Biochemist: The site on this BolA family transcriptional regulator from Anaplasmataceae mixes hydrophobic side chains, charges and exposed backbone. How does a binder cover the greasy parts while satisfying the polar groups it takes away from water?

The target sequence is: MNITQEIEKKINDAINVHHISVIDESGDHAGHHFVSQSATSHIKLIVVSDDFSNMTSLARHKLIYKILEEEIKLIHAISLNLYTQDEYRLNK

The starting binder, a 116-residue nanobody, is: QLQLVESGGGLVQAGGSMRLSCAASGTFLILTMGWHRQAPGKQRELVAKIGIASPYYDDSVKGRFTISRDNTKNTVYLQMNSLKVEDTAVYYCAANAIGDGFRRYWGQGTQVTVSS

Co-folded model of the target and the binder:
């Protein structure tokens, strides 16, 4: 299972997810190496869950970092967009 | 290190009801708890889970099963009503928890047999 699939599995296991999108944005962010270092380096993670309803943005981020502690060690950067269903509707 | 102790189960007539319980012991942060089942010759499948805010149910049990959680006891319950022969399986409690890392923990399973 690759790292994006593992992230998706762990989040779906940890909370009740309405929508999840794990986007590999590793393109030119790895710099211009002539030896292909194909490791995933940049991930955008979008999670929609009403389990966030009583949580501040900081608490949501801390929870996701705890769930993904091992995966975060393997990537350079992760961008987190963490919404309830209502918040997600308003951000469209 | 996280121990899950299941109780309930047994034999019941079709149309009947049964309640399963699962208590978690340990000092872990428990995020979700739930129930999976495995019928003979089939893969283990998610039946229901409950997180912080709301439960999730597989379509095959919606309206018949109710999952609930007592956070003061770290205990999850599965109330199974209108049981069908197709519900016959070993039912496993699961907890997804953070201790030394995030992982899933399983109970030993309890047999539920629904006779026609």
């Amino acid at each position: 299972m690759n790292i994006t699939q593992e992230i998706e599995k762990k989040i779906n296991d940890a909370i009740n997810v309405h929508h999840i999108s794990v986007i590999d944005e590793s393109g030119d962010h790895a710099g211009h190496h002539f030896v292909s270092q194909s490791a995933t380096s940049h991930i955008k993670l979008i999670v929609v869950s009403d389990d966030f309803s009583n949580m501040t943005s900081l608490a949501r981020h801390k929870l996701i970092y705890k769930i993904l502690e091992e995966e975060i060690k393997l990537i350079h950067a992760i961008s987190l967009n963490l919404y309830t269903q209502d918040e997600y509707r308003l951000n469209k | 290190q996280l121990q899950l102790v299941e109780s309930g189960g047994g034999l019941v007539q079709a149309g009947g009801s049964m309640r399963l319980s699962c208590a978690a012991s340990g000092t872990f942060l428990i995020l979700t708890m739930g129930w999976h089942r495995q019928a003979p010759g089939k893969q283990r499948e998610l039946v229901a889970k409950i997180g912080i805010a709301s439960p999730y149910y597989d379509d095959s049990v919606k309206g018949r099963f109710t999952i609930s959680r007592d956070n003061t006891k770290n205990t999850v319950y599965l109330q199974m009503n209108s049981l069908k022969v197709e519900d016959t399986a070993v039912y496993y409690c699961a907890a997804n928890a953070i201790g030394d890392g995030f992982r899933r923990y399983w109970g030993q399973g309890t047999q539920v047999t629904v006779s026609s």

Structural biologist: Every structure and outcome here comes from computation, with nothing measured in a lab. Numbering runs sequentially along each chain, not by an antibody scheme. At the start, the binder's CDR1 sits against target D13, A14, L63 and I67, all in helices. CDR2 hydrogen-bonds to target N12, N16 and D51, while CDR3 meets target K10, D13, A14, K66 and I67.

Biochemist: Take the binder substitution T32N. Is it harmful or helpful to the complex?

Structural biologist: Harmful, by prediction. In CDR1, T32 hydrogen-bonds to the backbone of target D13 and rests on A14. The asparagine variant has no reliable pose, so its contacts cannot explain the loss. The start remains the running best.

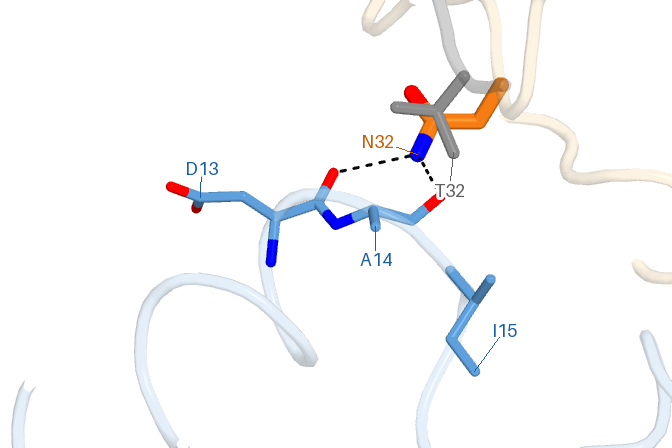
T32N beside target D13, A14 and I15, with the old side chain gray, the new one orange and target residues blue. In every panel, a dashed line is a polar contact in that particular model; the text follows the consensus of the predictions, so the two can differ.

Biochemist: What is the expected effect of L31D, I98L and F102E together?

Structural biologist: They are expected to diminish binding. Binder L31 and F102 both cover target A14 and I67, while I98 in CDR3 leans on target K66. The new arrangement is uncertain, but two carboxylates would probably be costly to bury against that hydrophobic patch.

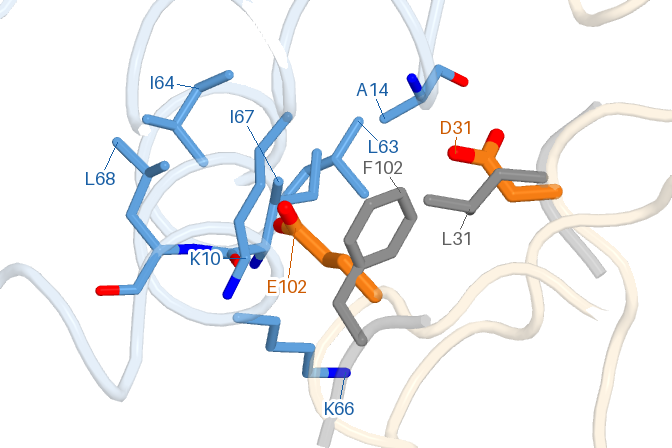
F102E and L31D laid onto the earlier pose, near target K10, A14, L63 and I67.

Biochemist: Describe the change in predicted affinity from T32W, F102R and R104Y.

Structural biologist: Predicted affinity falls sharply, and no dependable complex emerges. Tyrosine cannot keep the salt bridge from binder R104 to target D13, arginine puts charge where the F102 ring lies, and tryptophan may crowd the target backbone. Any of these could contribute.

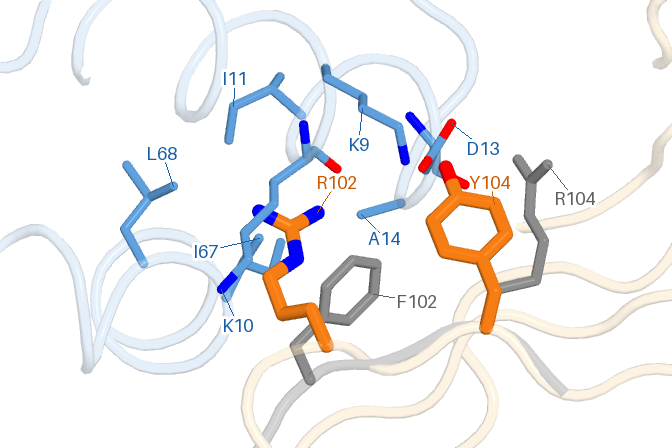
F102R and R104Y laid onto the earlier pose, near target K10, D13, A14 and I67.

Biochemist: Does L31F with I98E make it bind better?

Structural biologist: No, it is predicted to bind worse. Binder L31 fits among target A14, L63 and I67, where a ring may be too bulky. Glutamate at 98 could in principle pair with target K66, but there is no trustworthy pose to support that.

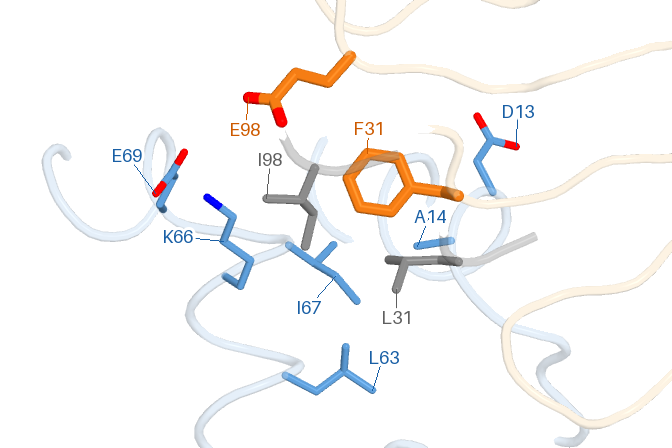
L31F and I98E with target A14, L63, K66 and I67.

Biochemist: Do T32S, N96L and I98V help or harm the complex?

Structural biologist: They are predicted to harm it, leaving its geometry unresolved. In CDR3, N96 lies against target D13 and hydrogen-bonds to its backbone, a bond that a leucine side chain cannot make. Valine also has less reach toward target K66. This variant does not separate the three effects.

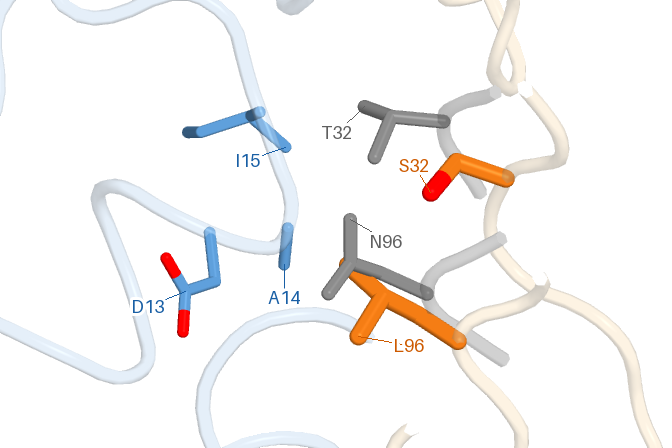
T32S and N96L with target D13, A14 and I15.

Biochemist: What should L31K alone do to binding?

Structural biologist: It is expected to diminish binding greatly. The variant cannot be placed with confidence, but I infer that target A14, L63 and I67, which suit leucine, offer a lysine charge nothing in return for its lost water.

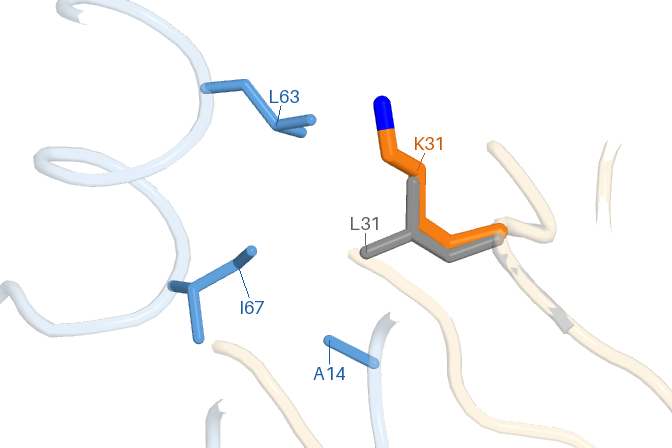
L31K laid onto the earlier pose, near target A14, L63 and I67.

Biochemist: How does predicted affinity change with T32S alone?

Structural biologist: Predicted affinity rises, and this becomes the running best. Serine keeps the hydrogen bond to the backbone of target D13 and trades packing on A14 for a bond to its backbone. Binder K49 also gains a bond to the backbone of target I15. Dropping threonine's methyl may let the hydroxyl settle closer. The earlier loss with T32S therefore points to N96L, I98V or both.

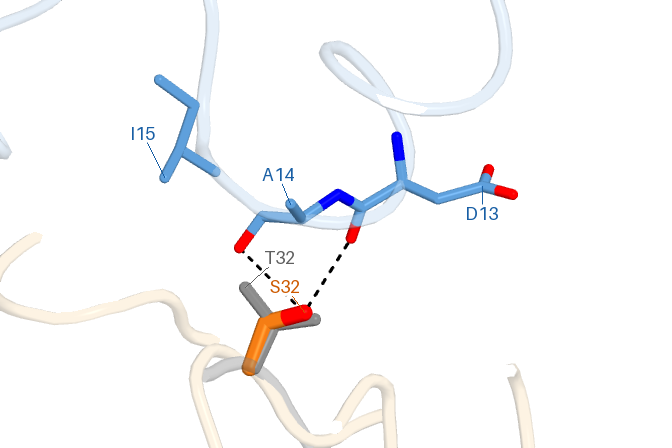
T32S with target D13, A14 and I15.

Biochemist: From there, do S32N, I52S and N96A improve binding?

Structural biologist: No, modelled binding is worse. Asparagine at 32 keeps the bonds to the target backbone, and serine at 52 in CDR2 hydrogen-bonds to target D51 but gives up isoleucine's packing. Alanine at 96 loses the bond to target D13 and only grazes the surface. That loss is a plausible cause, though it is not isolated.

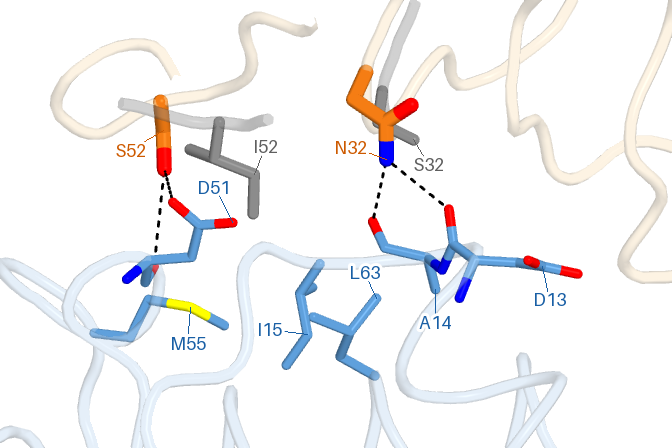
S32N and I52S with target D13, A14, D51 and L63.

Biochemist: What effect do you expect from K49G, S54D and F102R?

Structural biologist: Much weaker predicted binding, with no settled pose. In CDR2, K49 bonds to the backbone of target N12, D13 and I15, and S54 bonds to target N16 and D51. Glycine removes the lysine's reach, aspartate may repel target D51, and arginine replaces the ring covering target A14 and I67.

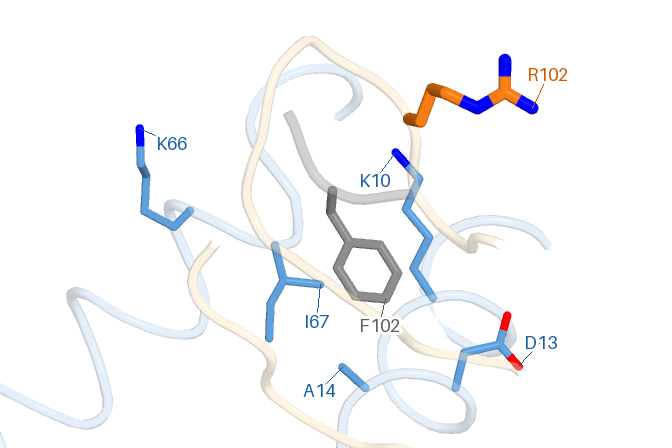
F102R laid onto the earlier pose, near target K10, D13, A14 and I67.

Biochemist: Describe what S32L with G51K does to predicted affinity.

Structural biologist: Predicted affinity drops steeply. Leucine removes the hydroxyl at binder position 32, and lysine adds a long side chain where G51 in CDR2 just brushes target N16 and D51. Without a credible pose, I cannot divide the blame from this pair alone.

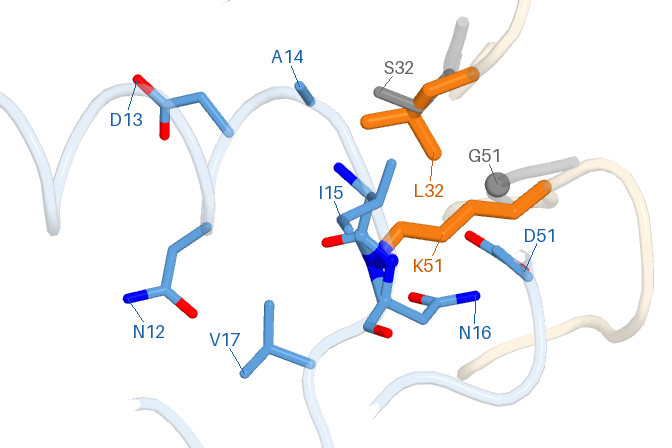
G51K and S32L with target D13, A14, N16 and D51.

Biochemist: Does G51D by itself make the nanobody bind better?

Structural biologist: No, it is predicted to bind far worse, and its placement is uncertain. Binder G51 makes so little contact that its value may lie in its small size or backbone freedom. An aspartate there could also repel the target's own D51.

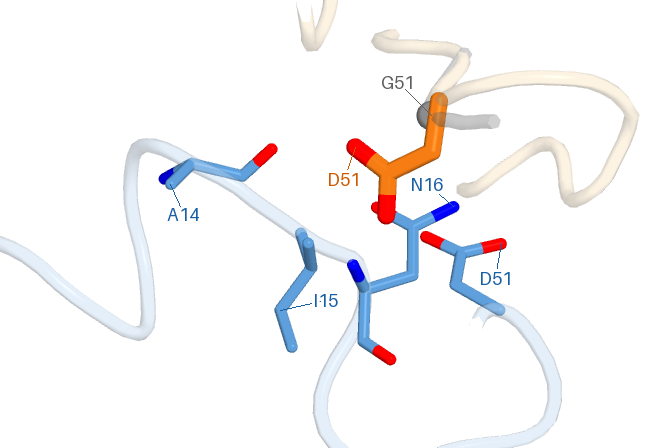
Binder G51D laid onto the earlier pose, near target I15, N16 and D51.

Biochemist: And is binding any better with S32D?

Structural biologist: No, computed binding is far worse. Binder S32 can donate a hydrogen bond to the backbone carbonyls of target D13 and A14, whereas a carboxylate would face them with negative charge and nothing to donate. That is inference, since no convincing complex is predicted.

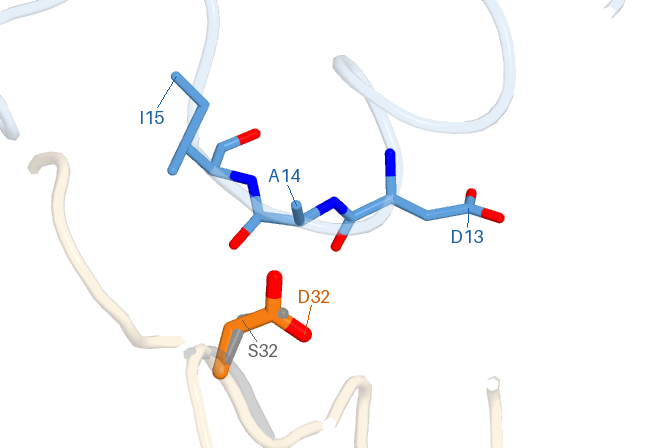
S32D laid onto the earlier pose, near target D13, A14 and I15.

Biochemist: Is S32L with Y56D harmful or helpful?

Structural biologist: Helpful in the prediction, so both enter the running best. Binder L32 packs against target D13, A14 and I15 and makes a backbone-to-backbone bond with A14. Position 56 in CDR2 only skims target N16, before and after. Binder K49 gains packing on target N16, and binder S54 on target D50, but K49 loses its bonds to target N12 and I15, and binder L31 leaves target L63. Neither substitution earns the credit alone, though leucine's acceptability here casts suspicion on G51K in the earlier pair.

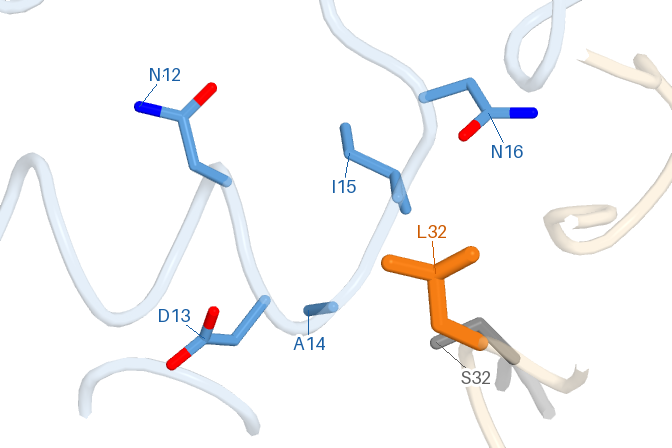
S32L with target D13, A14, I15 and N16.

Biochemist: What is the expected effect of L32S, I52A and P55T?

Structural biologist: They are expected to enhance binding greatly, and this becomes the running best, with Y56D retained. Serine again bonds to the backbone of target D13 and A14. Alanine at 52 keeps its backbone bond to target D51 while shedding packing on D51 and L63, and position 55 stays marginal to target N16. Binder L31 regains target L63, and binder K49 gains bonds to the backbone of target N12 and D13, though binder S54 leaves target D50. A smaller residue at 52 may let the loops seat better, but the three changes come together.

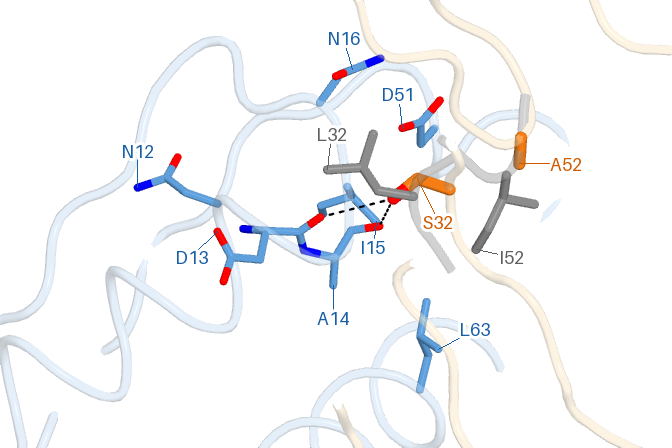
L32S and I52A with target D13, A14, D51 and L63.

Biochemist: What happens to predicted affinity with K49D and S54A?

Structural biologist: Predicted affinity falls a long way, and the pose becomes unreliable. In the running best, binder K49 bonds to the backbone of target N12, D13 and I15 and lies along N16. Aspartate is probably too short, and oppositely charged, for that job. Alanine also removes the hydroxyl that binder S54 offers target N16 and D51.

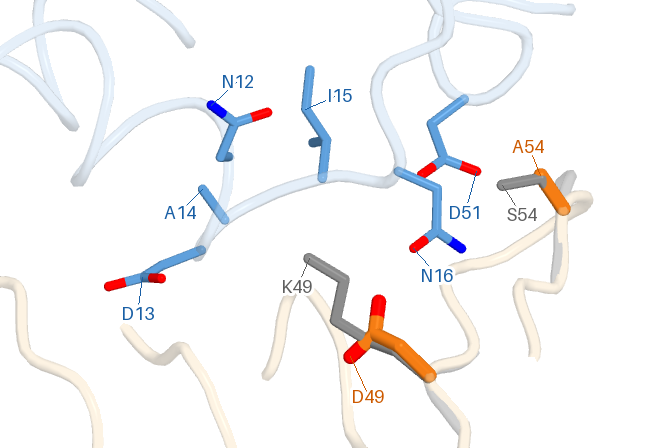
K49D and S54A laid onto the earlier pose, near target N12, D13, I15, N16 and D51.

Biochemist: Do N96R and F102D give better binding?

Structural biologist: No, predicted binding is much worse. Arginine may be too long for the place binder N96 occupies against target D13. Aspartate at 102 would give up the ring's packing and bring a like charge near that same D13. The model offers no firm geometry to check either idea.

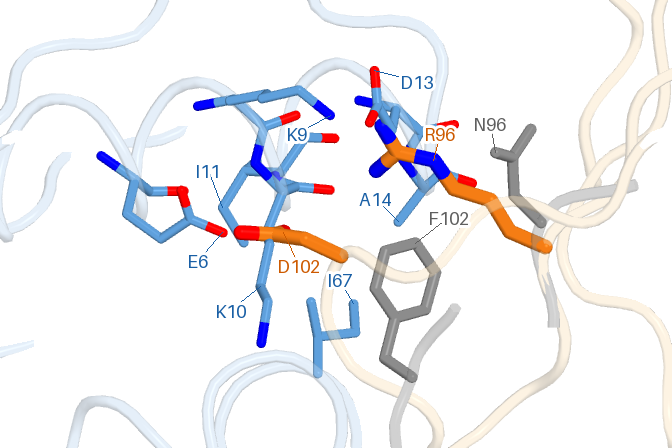
F102D and N96R laid onto the earlier pose, near target K10, D13, A14 and I67.

Biochemist: Are G51N, N96D and F102W helpful or harmful together?

Structural biologist: Very harmful, by prediction, with no well-defined complex. The binder loses its glycine near target N16, gains an acid beside target D13, and must fit a larger ring over target A14 and I67. Whether tryptophan alone would be tolerated stays open.

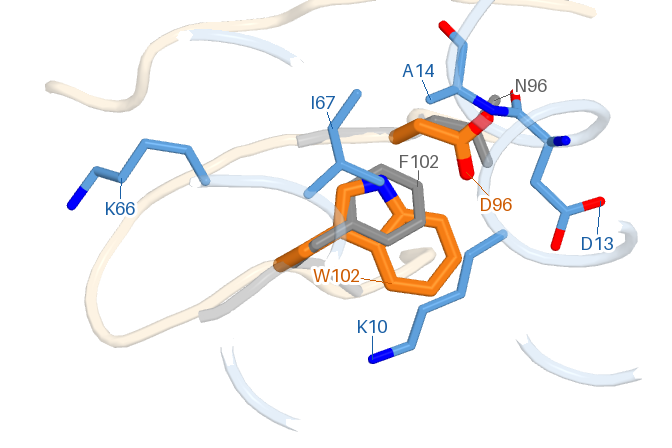
F102W and N96D laid onto the earlier pose, near target K10, D13, A14 and I67.

Biochemist: What is expected of N96D on its own?

Structural biologist: It is expected to diminish binding severely. Aspartate has nearly asparagine's shape, but cannot donate the hydrogen bond to the backbone of target D13 and may repel its side chain. Although the new contacts are uncertain, this suggests that shape alone is not enough here.

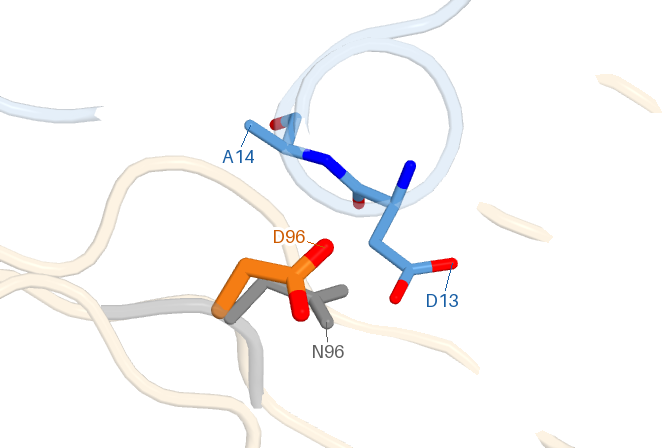
N96D laid onto the earlier pose, near target D13 and A14.

Biochemist: Describe the change in predicted affinity from L31I and K49I.

Structural biologist: Predicted affinity falls sharply. Binder I31 still touches target A14 and L63 but misses I67. Binder I49 loses all the lysine's hydrogen bonds and hardly reaches target D13 and N16, while binder S32 loses its bond to target D13. Both the packing and the polar network seem to suffer.

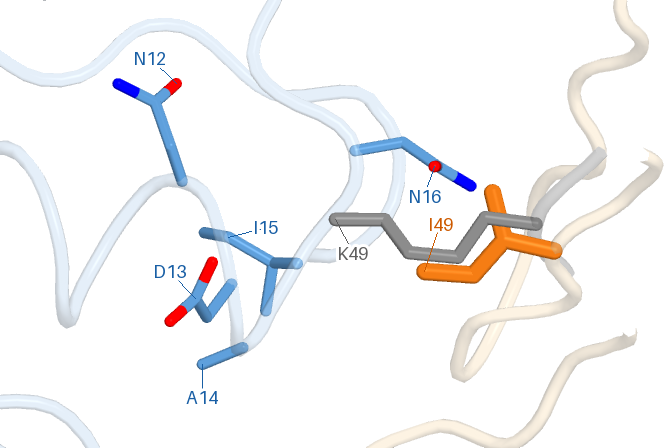
K49I with target N12, D13, I15 and N16.

Biochemist: Which design comes out best overall?

Structural biologist: The one carrying T32S, I52A, P55T and Y56D relative to the start. It is predicted to bind far better, with a confidently modelled interface.

Its sequence is: QLQLVESGGGLVQAGGSMRLSCAASGTFLILSMGWHRQAPGKQRELVAKIGAASTDYDDSVKGRFTISRDNTKNTVYLQMNSLKVEDTAVYYCAANAIGDGFRRYWGQGTQVTVSS

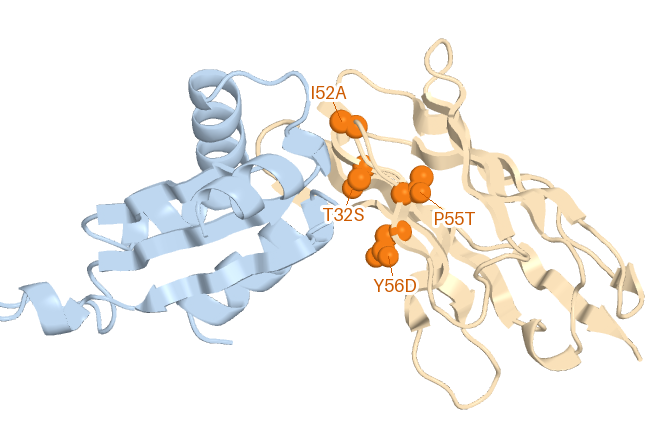
The whole final complex, with the target pale blue, the binder pale orange and the side chains that differ from the start as orange spheres.

Biochemist: So what does this target want from a binder?

Structural biologist: The predictions favor hydrogen-bond donors facing the target backbone from N12 to I15: lysine at binder position 49, asparagine at 96 and serine at 32, although leucine at 32 is accommodated in one combination. They favor hydrophobic cover for target A14, L63 and I67, supplied by binder L31 and F102. In CDR2 they favor glycine at 51, with A52, A53 and S54 bonding to target D51, and S54 to target N16 as well. Binder I98 against target K66 and the salt bridge from binder R104 to target D13 complete the interface.

Only positions 31, 32, 51 and 96 are varied singly, so the other preferences are less certain, and contacts do not explain what binder T55 or D56 contributes. The clearest things to avoid, by prediction, are a charge at 31, against the hydrophobic patch, and a carboxylate at 32, 51 or 96, where the target already presents carbonyls and acids of its own.